Student: The site on this target, a YqgF/RNase H-like domain-containing protein from Candidatus Peregrinibacteria, has a helical lysine held by a pair of nanobody aspartates. Here are the sequences, each numbered sequentially rather than by an antibody scheme.

Target: MSSPTVLGFDIGTRHTGVAIAFADSGMAVTKDTIDHTSNEELLASIGALVAQHHVKHCILGLPRLPGGEEGGQAAFVRSIGDKLAQKGMKVSYIDERYTTARNSQYDGNAAAACSILTIYLERTKNLT

Starting nanobody: EVQLVESGGGLVQAGGSLRLSCVASGIIPSDDALAWYRQPPGNERDWVATIALSIINYADSVKGRFTVSRDNAKNTLYLQMNSLEPEDTATYYCWDAFPDIWGQGTLVTVSS

Predicted complex (target, then binder):
Amino acid sequence: MSSPTVLGFDIGTRHTGVAIAFADSGMAVTKDTIDHTSNEELLASIGALVAQHHVKHCILGLPRLPGGEEGGQAAFVRSIGDKLAQKGMKVSYIDERYTTARNSQYDGNAAAACSILTIYLERTKNLT
Amino acid sequence: EVQLVESGGGLVQAGGSLRLSCVASGIIPSDDALAWYRQPPGNERDWVATIALSIINYADSVKGRFTVSRDNAKNTLYLQMNSLEPEDTATYYCWDAFPDIWGQGTLVTVSS
Repeated sequence: MSSPTVLGFDIGTRHTGVAIAFADSGMAVTKDTIDHTSNEELLASIGALVAQHHVKHCILGLPRLPGGEEGGQAAFVRSIGDKLAQKGMKVSYIDERYTTARNSQYDGNAAAACSILTIYLERTKNLT
Repeated sequence: EVQLVESGGGLVQAGGSLRLSCVASGIIPSDDALAWYRQPPGNERDWVATIALSIINYADSVKGRFTVSRDNAKNTLYLQMNSLEPEDTATYYCWDAFPDIWGQGTLVTVSS
């Protein structure tokens, strides 16, 4: 029925891929990539999307090292997630190890964000 | 806990202008995302405009006519509405996404 709208993000240091699944659709679609030069800009851009779409749940891709441990990039992603959670967002993480975008001329960040959100939606559907 | 109070609604003729205010009872961080929504009679609540830091977005139906702004010193969010049309008739709400707080709304009626 009215499942909530959720956002998915593939967070990078300067570019963050964005995907959204609108309420009642069950499908992820890409949105414009966020280009940012500071954490403040990234958080404000996420907040604007949250406010426009009345979103309370963000899904972040978690980039693990080849051995499965978390490195500096994962720590960066978690720092952003922690700030969103401090603001009252529900934050969930999806392991990115098989979400690399096809084709290099494609916006790989947006494709990765879409894959992250798709994986989340499939897992949630199986649980209910 | 923060409370949001909208004001400035009323009856106005088509083509007219109104300025809505949303005053917060506490400090809202300057980087919080704030928004205006509206609910026409008998309809769902629709997004109107968002402001987060320097990021400002508008629904297509209000672009060029409405302007959102924020005065951090006064903890106030504004919506300047120009060239009002009867289709703008609605209860207008301000919303703070963090921590998910709505105001009680202010009614705008645009008569032809």

What surrounds that lysine?

Tutor: It is the target's K87, salt-bridged to the binder's D31 and D32 in CDR1. Nearby, a target helix presents the small residues A44, G47, A48 and A51, largely to CDR2, then leads into a loop carrying H54 and K56, which CDR3 meets. Structures and binding changes here are computed rather than measured, with outcomes reflecting how a structure prediction model rates each variant's interface.

Student: Starting with the binder as given, what do D32Y and T50I do together?

Tutor: Predicted affinity falls sharply. Originally D32 pairs with the target's K87, and T50 in CDR2 rests against A48 and A51. The mutant has no reliable modelled placement, so its contacts cannot tell us which change is responsible.

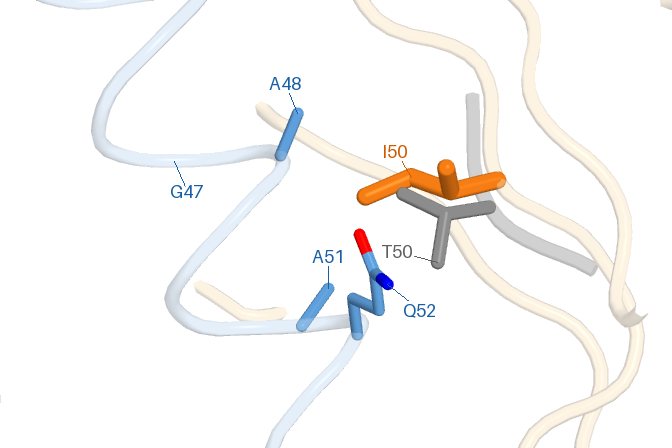
T50I near target G47, A48, A51 and Q52, with the old side chain gray, the new one orange and target residues blue. Here and below, any dashes link polar atoms that lie close in one sampled model; the text goes by what most predictions agree on, which may be fewer bonds.

Student: What about N57I, in CDR2?

Tutor: It is predicted to impair binding. N57 only grazes the target's A48, yet with isoleucine the complex becomes uncertain. A branched, nonpolar side chain may suit this edge poorly, but the contacts offer no explanation.

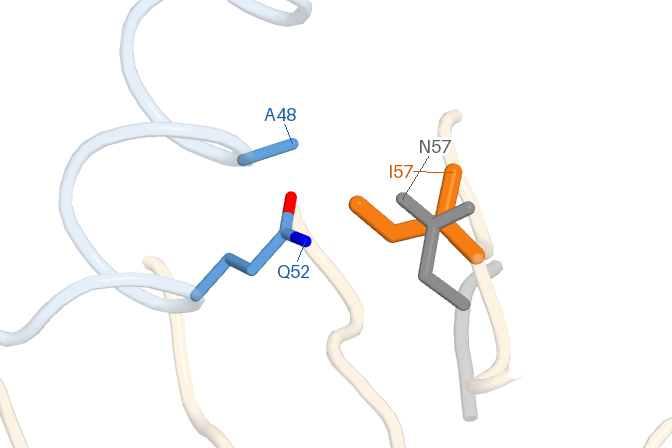
N57I with target A48 and Q52.

Student: And D32T by itself?

Tutor: Predicted binding is essentially unchanged. Threonine gives up the salt bridge to the target's K87 and makes no lasting contact in its place. That bridge seems dispensable, perhaps because D31 also pairs with the lysine. The starting design remains the current lead.

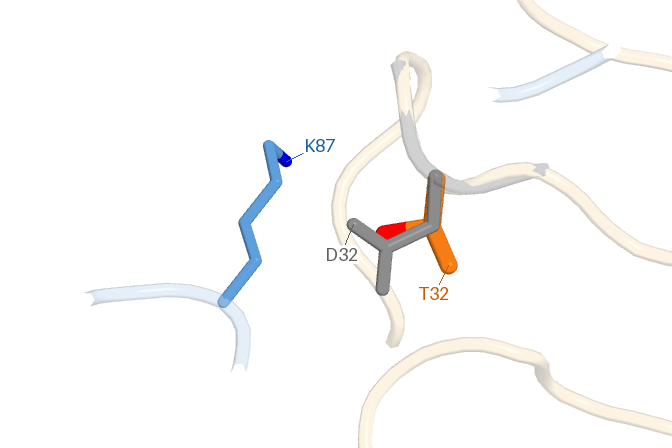
D32T beside target K87.

Student: How does A52S fare, in CDR2?

Tutor: Predicted affinity rises. Alanine lies against the target's A44 and A48; serine keeps the A48 contact and hydrogen-bonds to the backbone of A44. Small target side chains leave the helix backbone accessible, which plausibly suits a short hydroxyl group. This mutant becomes the current lead.

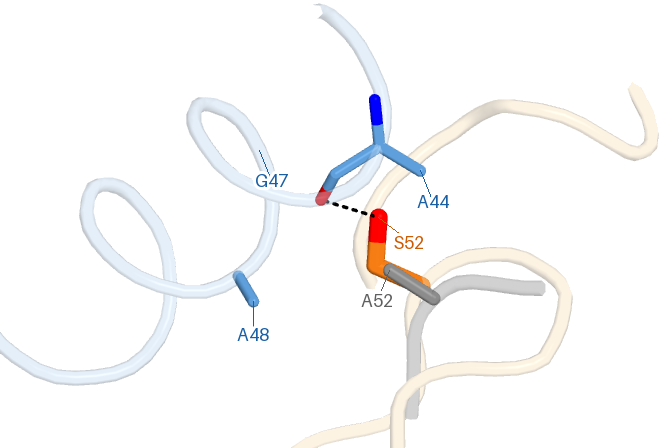
A52S with target A44, G47 and A48.

Student: Suppose we add D32S to that.

Tutor: The calculation shows no real preference, so D32 stays. Like threonine, serine loses the bridge to the target's K87 and finds no steady partner, again suggesting that this charge contributes little.

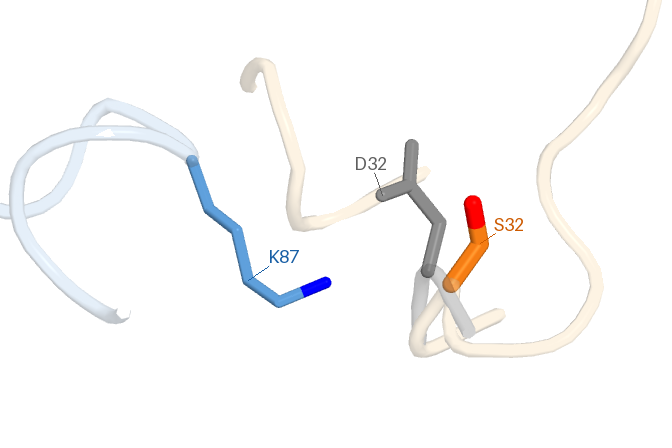
D32S beside target K87.

Student: What comes of L53M with F98Y?

Tutor: The pair is favored by the calculation and joins the current lead. In CDR2, leucine touches the target's E40 and A44, whereas methionine touches only A44, and the binder's I55 gains contact with A48. In CDR3, tyrosine keeps phenylalanine's contacts with K87 and M89 but loses V50. These shifts don't clearly explain the gain, and neither change can take the credit alone.

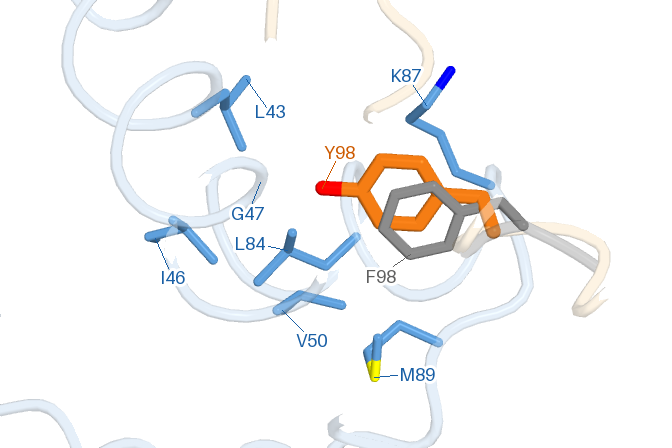
F98Y among target residues including V50, L84, K87 and M89.

Student: And L34I with T50N?

Tutor: Predicted binding is greatly reduced. Position 34 in CDR1 just brushes the target's A51 with either side chain. Asparagine at 50 keeps A51 but loses A48, while the binder's S52 loses both its hydrogen bond and its A48 contact, and A97 leaves A51. Threonine's methyl group may suit this alanine surface better than an amide, though L34I could also contribute.

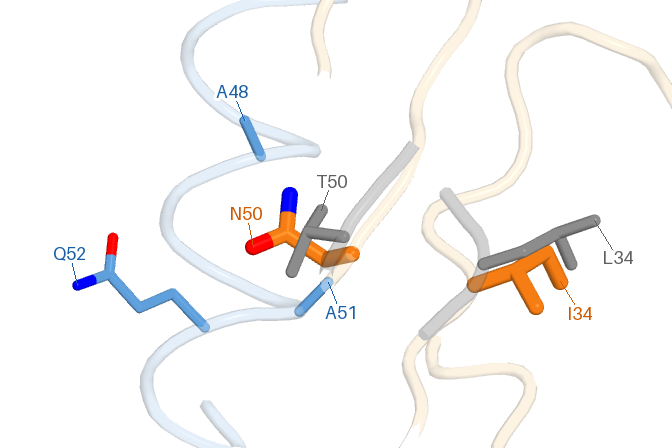
T50N and L34I with target A48, A51 and Q52.

Student: What if Y98F restores the phenylalanine, alongside P99S?

Tutor: That is superior by the score, and both changes carry forward. F98 retains the target's K87 and M89 and adds G47, whose lack of a side chain leaves room for a ring. Position 99 hardly meets K87 as either proline or serine. Replacing proline might let CDR3 settle differently, but the two effects aren't separated.

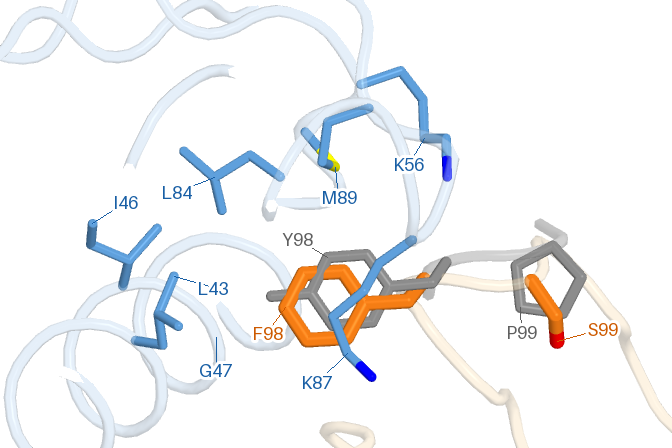
Y98F and P99S near target G47, K56, L84, K87 and M89.

Student: How about W95M, at the base of CDR3?

Tutor: It is predicted to improve binding, and becomes part of the current lead. Tryptophan leans on the target's A51 and H54, while methionine only skims H54. The gains come elsewhere: the binder's F98 now reaches V50 and L84, and D100 hydrogen-bonds to H54, although I55 loses A48 and D100 no longer packs against K56. Removing the bulky ring probably lets the loop seat more closely.

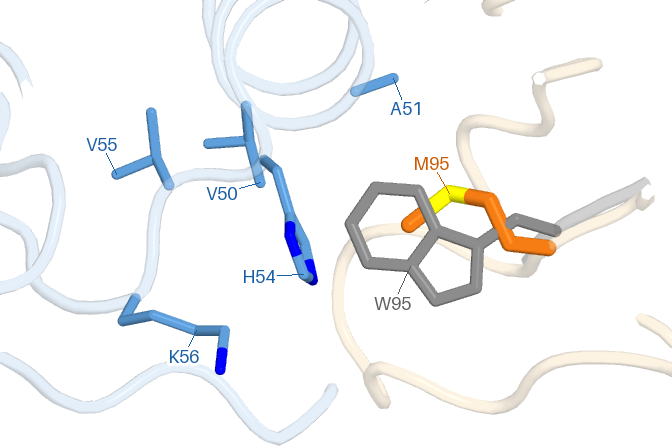
W95M with target V50, A51, H54 and K56.

Student: What does F98V do?

Tutor: Predicted affinity drops. Phenylalanine fills a largely nonpolar pocket formed by the target's G47, V50, L84, K87 and M89. Valine keeps only K87 of these, though its backbone hydrogen-bonds to K56. The binder also loses D100's salt bridge with K56 and Y37's hydrogen bond to the H54 backbone. Valine appears too short for the pocket.

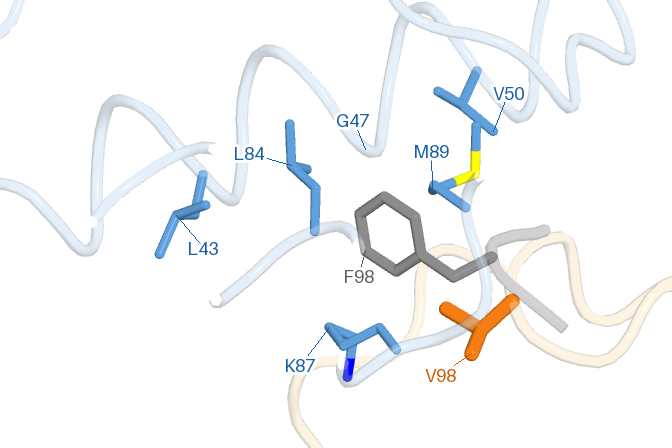
F98V among target G47, V50, L84, K87 and M89.

Student: And a tyrosine in CDR2, N57Y?

Tutor: The calculation disfavors it. Where asparagine scarcely reaches the target's A48, tyrosine lies against S45 and A48 and hydrogen-bonds to S45. But the binder's S52 exchanges its hydrogen bond and A48 contact for simple packing against A44, I55 picks up E41, and Y37 loses its bond to H54. The new contacts seem to come at the expense of better ones.

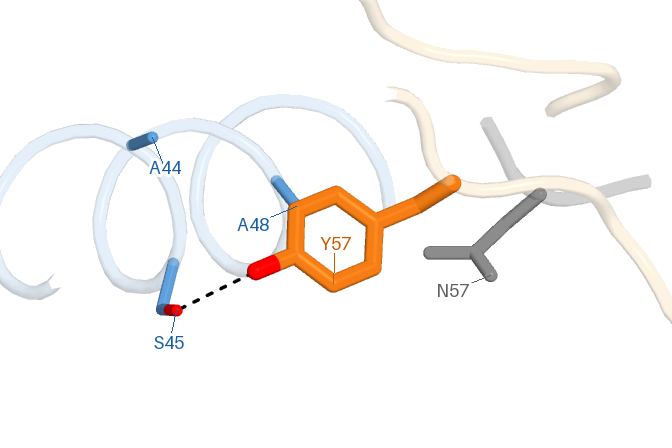
N57Y with target A44, S45 and A48.

Student: What happens with D31S and S52G?

Tutor: This mutant is far inferior by the score. At 31, the salt bridge to the target's K87 becomes a hydrogen bond, and glycine at 52 holds neither A44 nor A48. The binder's M53 gains E40 and E41, and I55 moves from A44 to A48, while T50 loses A51 and F98 loses V50. That suggests the binder slips along the helix, with either change a possible cause.

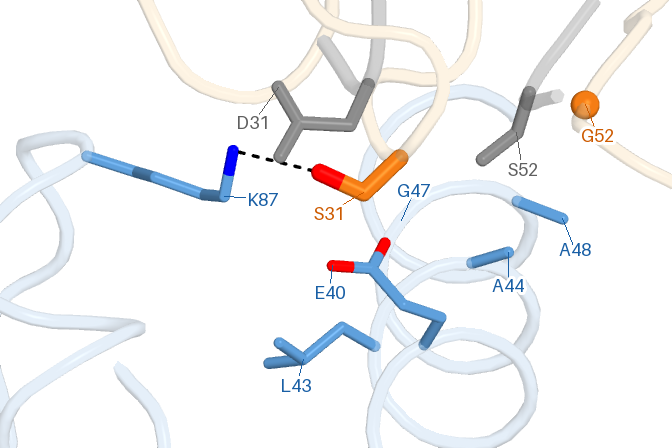
D31S and S52G near target A44, G47, A48 and K87.

Student: Take A33W together with D100L.

Tutor: They are predicted to impair binding severely. In the current lead, A33 of CDR1 sits against the target's G47, and D100 bonds to H54 and K56. Tryptophan could crowd the helix, and leucine can make neither polar bond, but without a dependable model of the complex both explanations are conjecture.

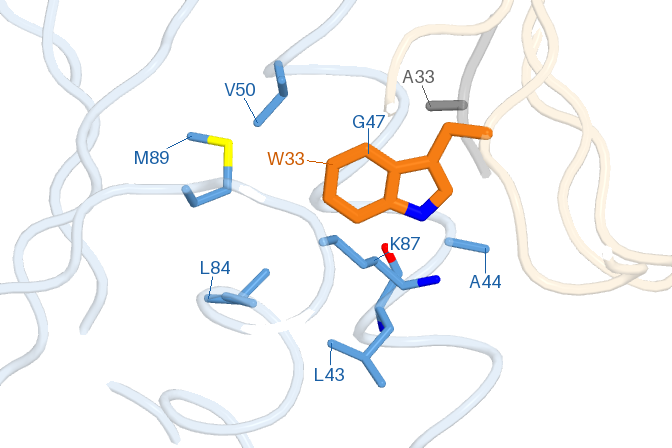
A33W near target residues including A44, G47, V50 and K87.

Student: What about S52N with S99A?

Tutor: Predicted binding is reduced. Asparagine preserves the hydrogen bond to the target's A44 backbone, but nestles against A44 instead of A48. Alanine at 99 loses serine's faint contact with K87, and the binder's F98 withdraws from V50 and L84. Keeping that hydrogen bond is apparently not enough, though the loss could stem from either change.

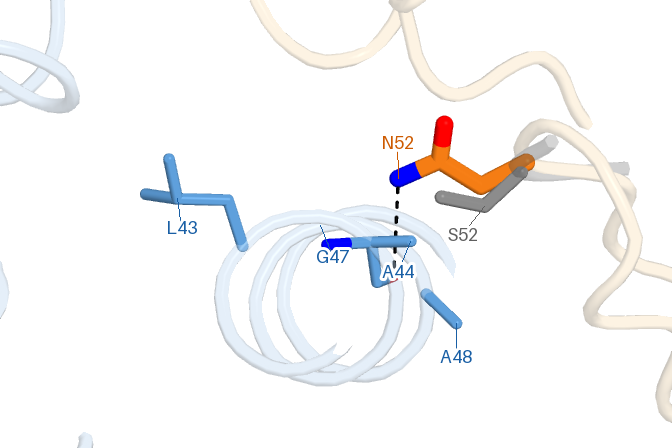
S52N with target L43, A44, G47 and A48.

Student: And returning to two starting residues, with S52A and M95W?

Tutor: That combination is disfavored by the calculation. Alanine keeps the target's A48 but cannot make serine's bond to A44. Tryptophan regains A51 and fuller contact with H54, and the binder's A97 and D100 make new contacts with K56. However, A97 loses V50, and F98 loses V50 and L84. This fits the earlier gains from each forward change.

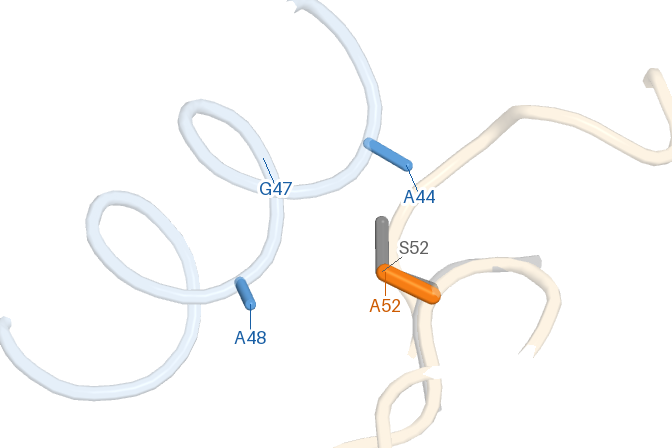
S52A with target A44, G47 and A48.

Student: How do A97S and D100T fare, both in CDR3?

Tutor: Predicted affinity falls steeply. Serine keeps alanine's contacts with the target's V50 and A51 and adds G47, but brings a hydroxyl onto a nonpolar surface. Threonine merely touches K56, losing that salt bridge and the hydrogen bond to H54. The binder's S52 also shifts its packing from A48 to A44, and M53 reaches E40. The lost charge is a plausible cause, but it isn't isolated.

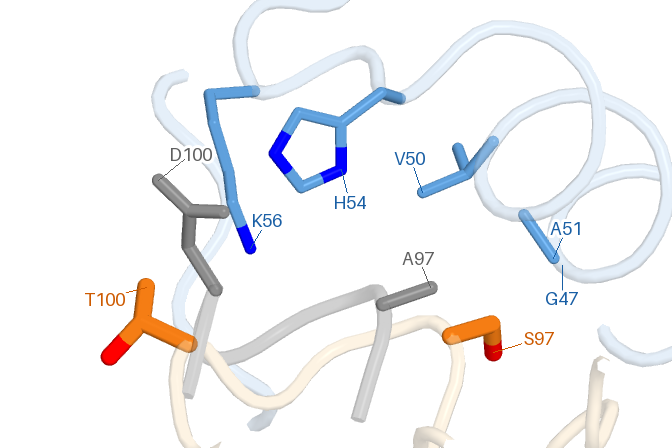
A97S and D100T with target G47, V50, A51, H54 and K56.

Student: What about D31G with A33N, in CDR1?

Tutor: The mutant is inferior by the score. Glycine abandons the salt bridge to the target's K87, and asparagine only brushes G47 and K87, where alanine fits against G47. The binder's S52 gains G47 and a bond to the A48 backbone, and M53 gains L43, but these apparently don't compensate for the looser CDR1.

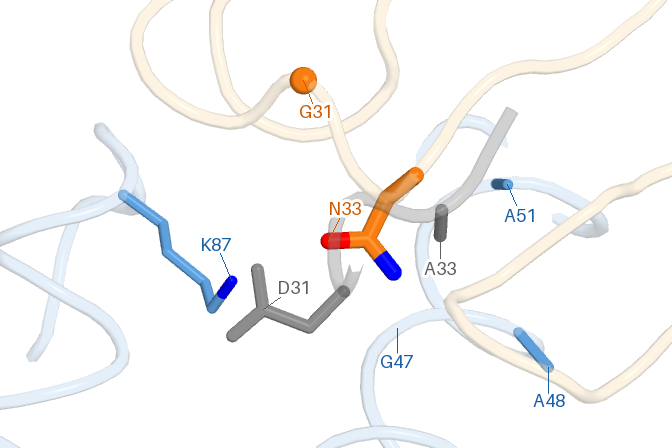
A33N and D31G with target G47, A48, A51 and K87.

Student: Which design is best overall?

Tutor: The current lead, carrying A52S, L53M, W95M and P99S. Its predicted binding is far better than the starting design's, and its interface is modelled with confidence.

Final nanobody: EVQLVESGGGLVQAGGSLRLSCVASGIIPSDDALAWYRQPPGNERDWVATISMSIINYADSVKGRFTVSRDNAKNTLYLQMNSLEPEDTATYYCMDAFSDIWGQGTLVTVSS

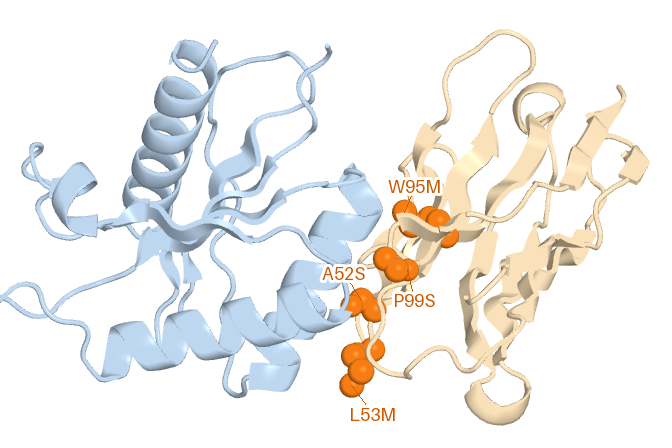
The final complex, with the target pale blue, the binder pale orange and side chains that differ from the start as orange spheres.

Student: So what does this target want from a binder?

Tutor: The predictions favor small side chains against the helix running from the target's A44 to A51. Serine at binder position 52 has the clearest support, bonding to the helix backbone. A33, T50 and A97 also lie close against this surface, although their replacements all come paired with other changes. Framework residues Y37, W47 and W102 hold the stretch from A51 to H54.

In CDR3, the predictions favor an aromatic ring at 98, with phenylalanine filling the pocket by the target's V50, L84 and M89, and flexible methionine over tryptophan at 95. They lean toward keeping aspartate at 100 for H54 and K56, and at 31 for K87, again on evidence from paired changes. Position 32 tolerates serine or threonine.

They argue against shrinking 98 to valine, putting isoleucine or tyrosine at 57, and adding local contacts that pull S52 off the helix or F98 out of its pocket.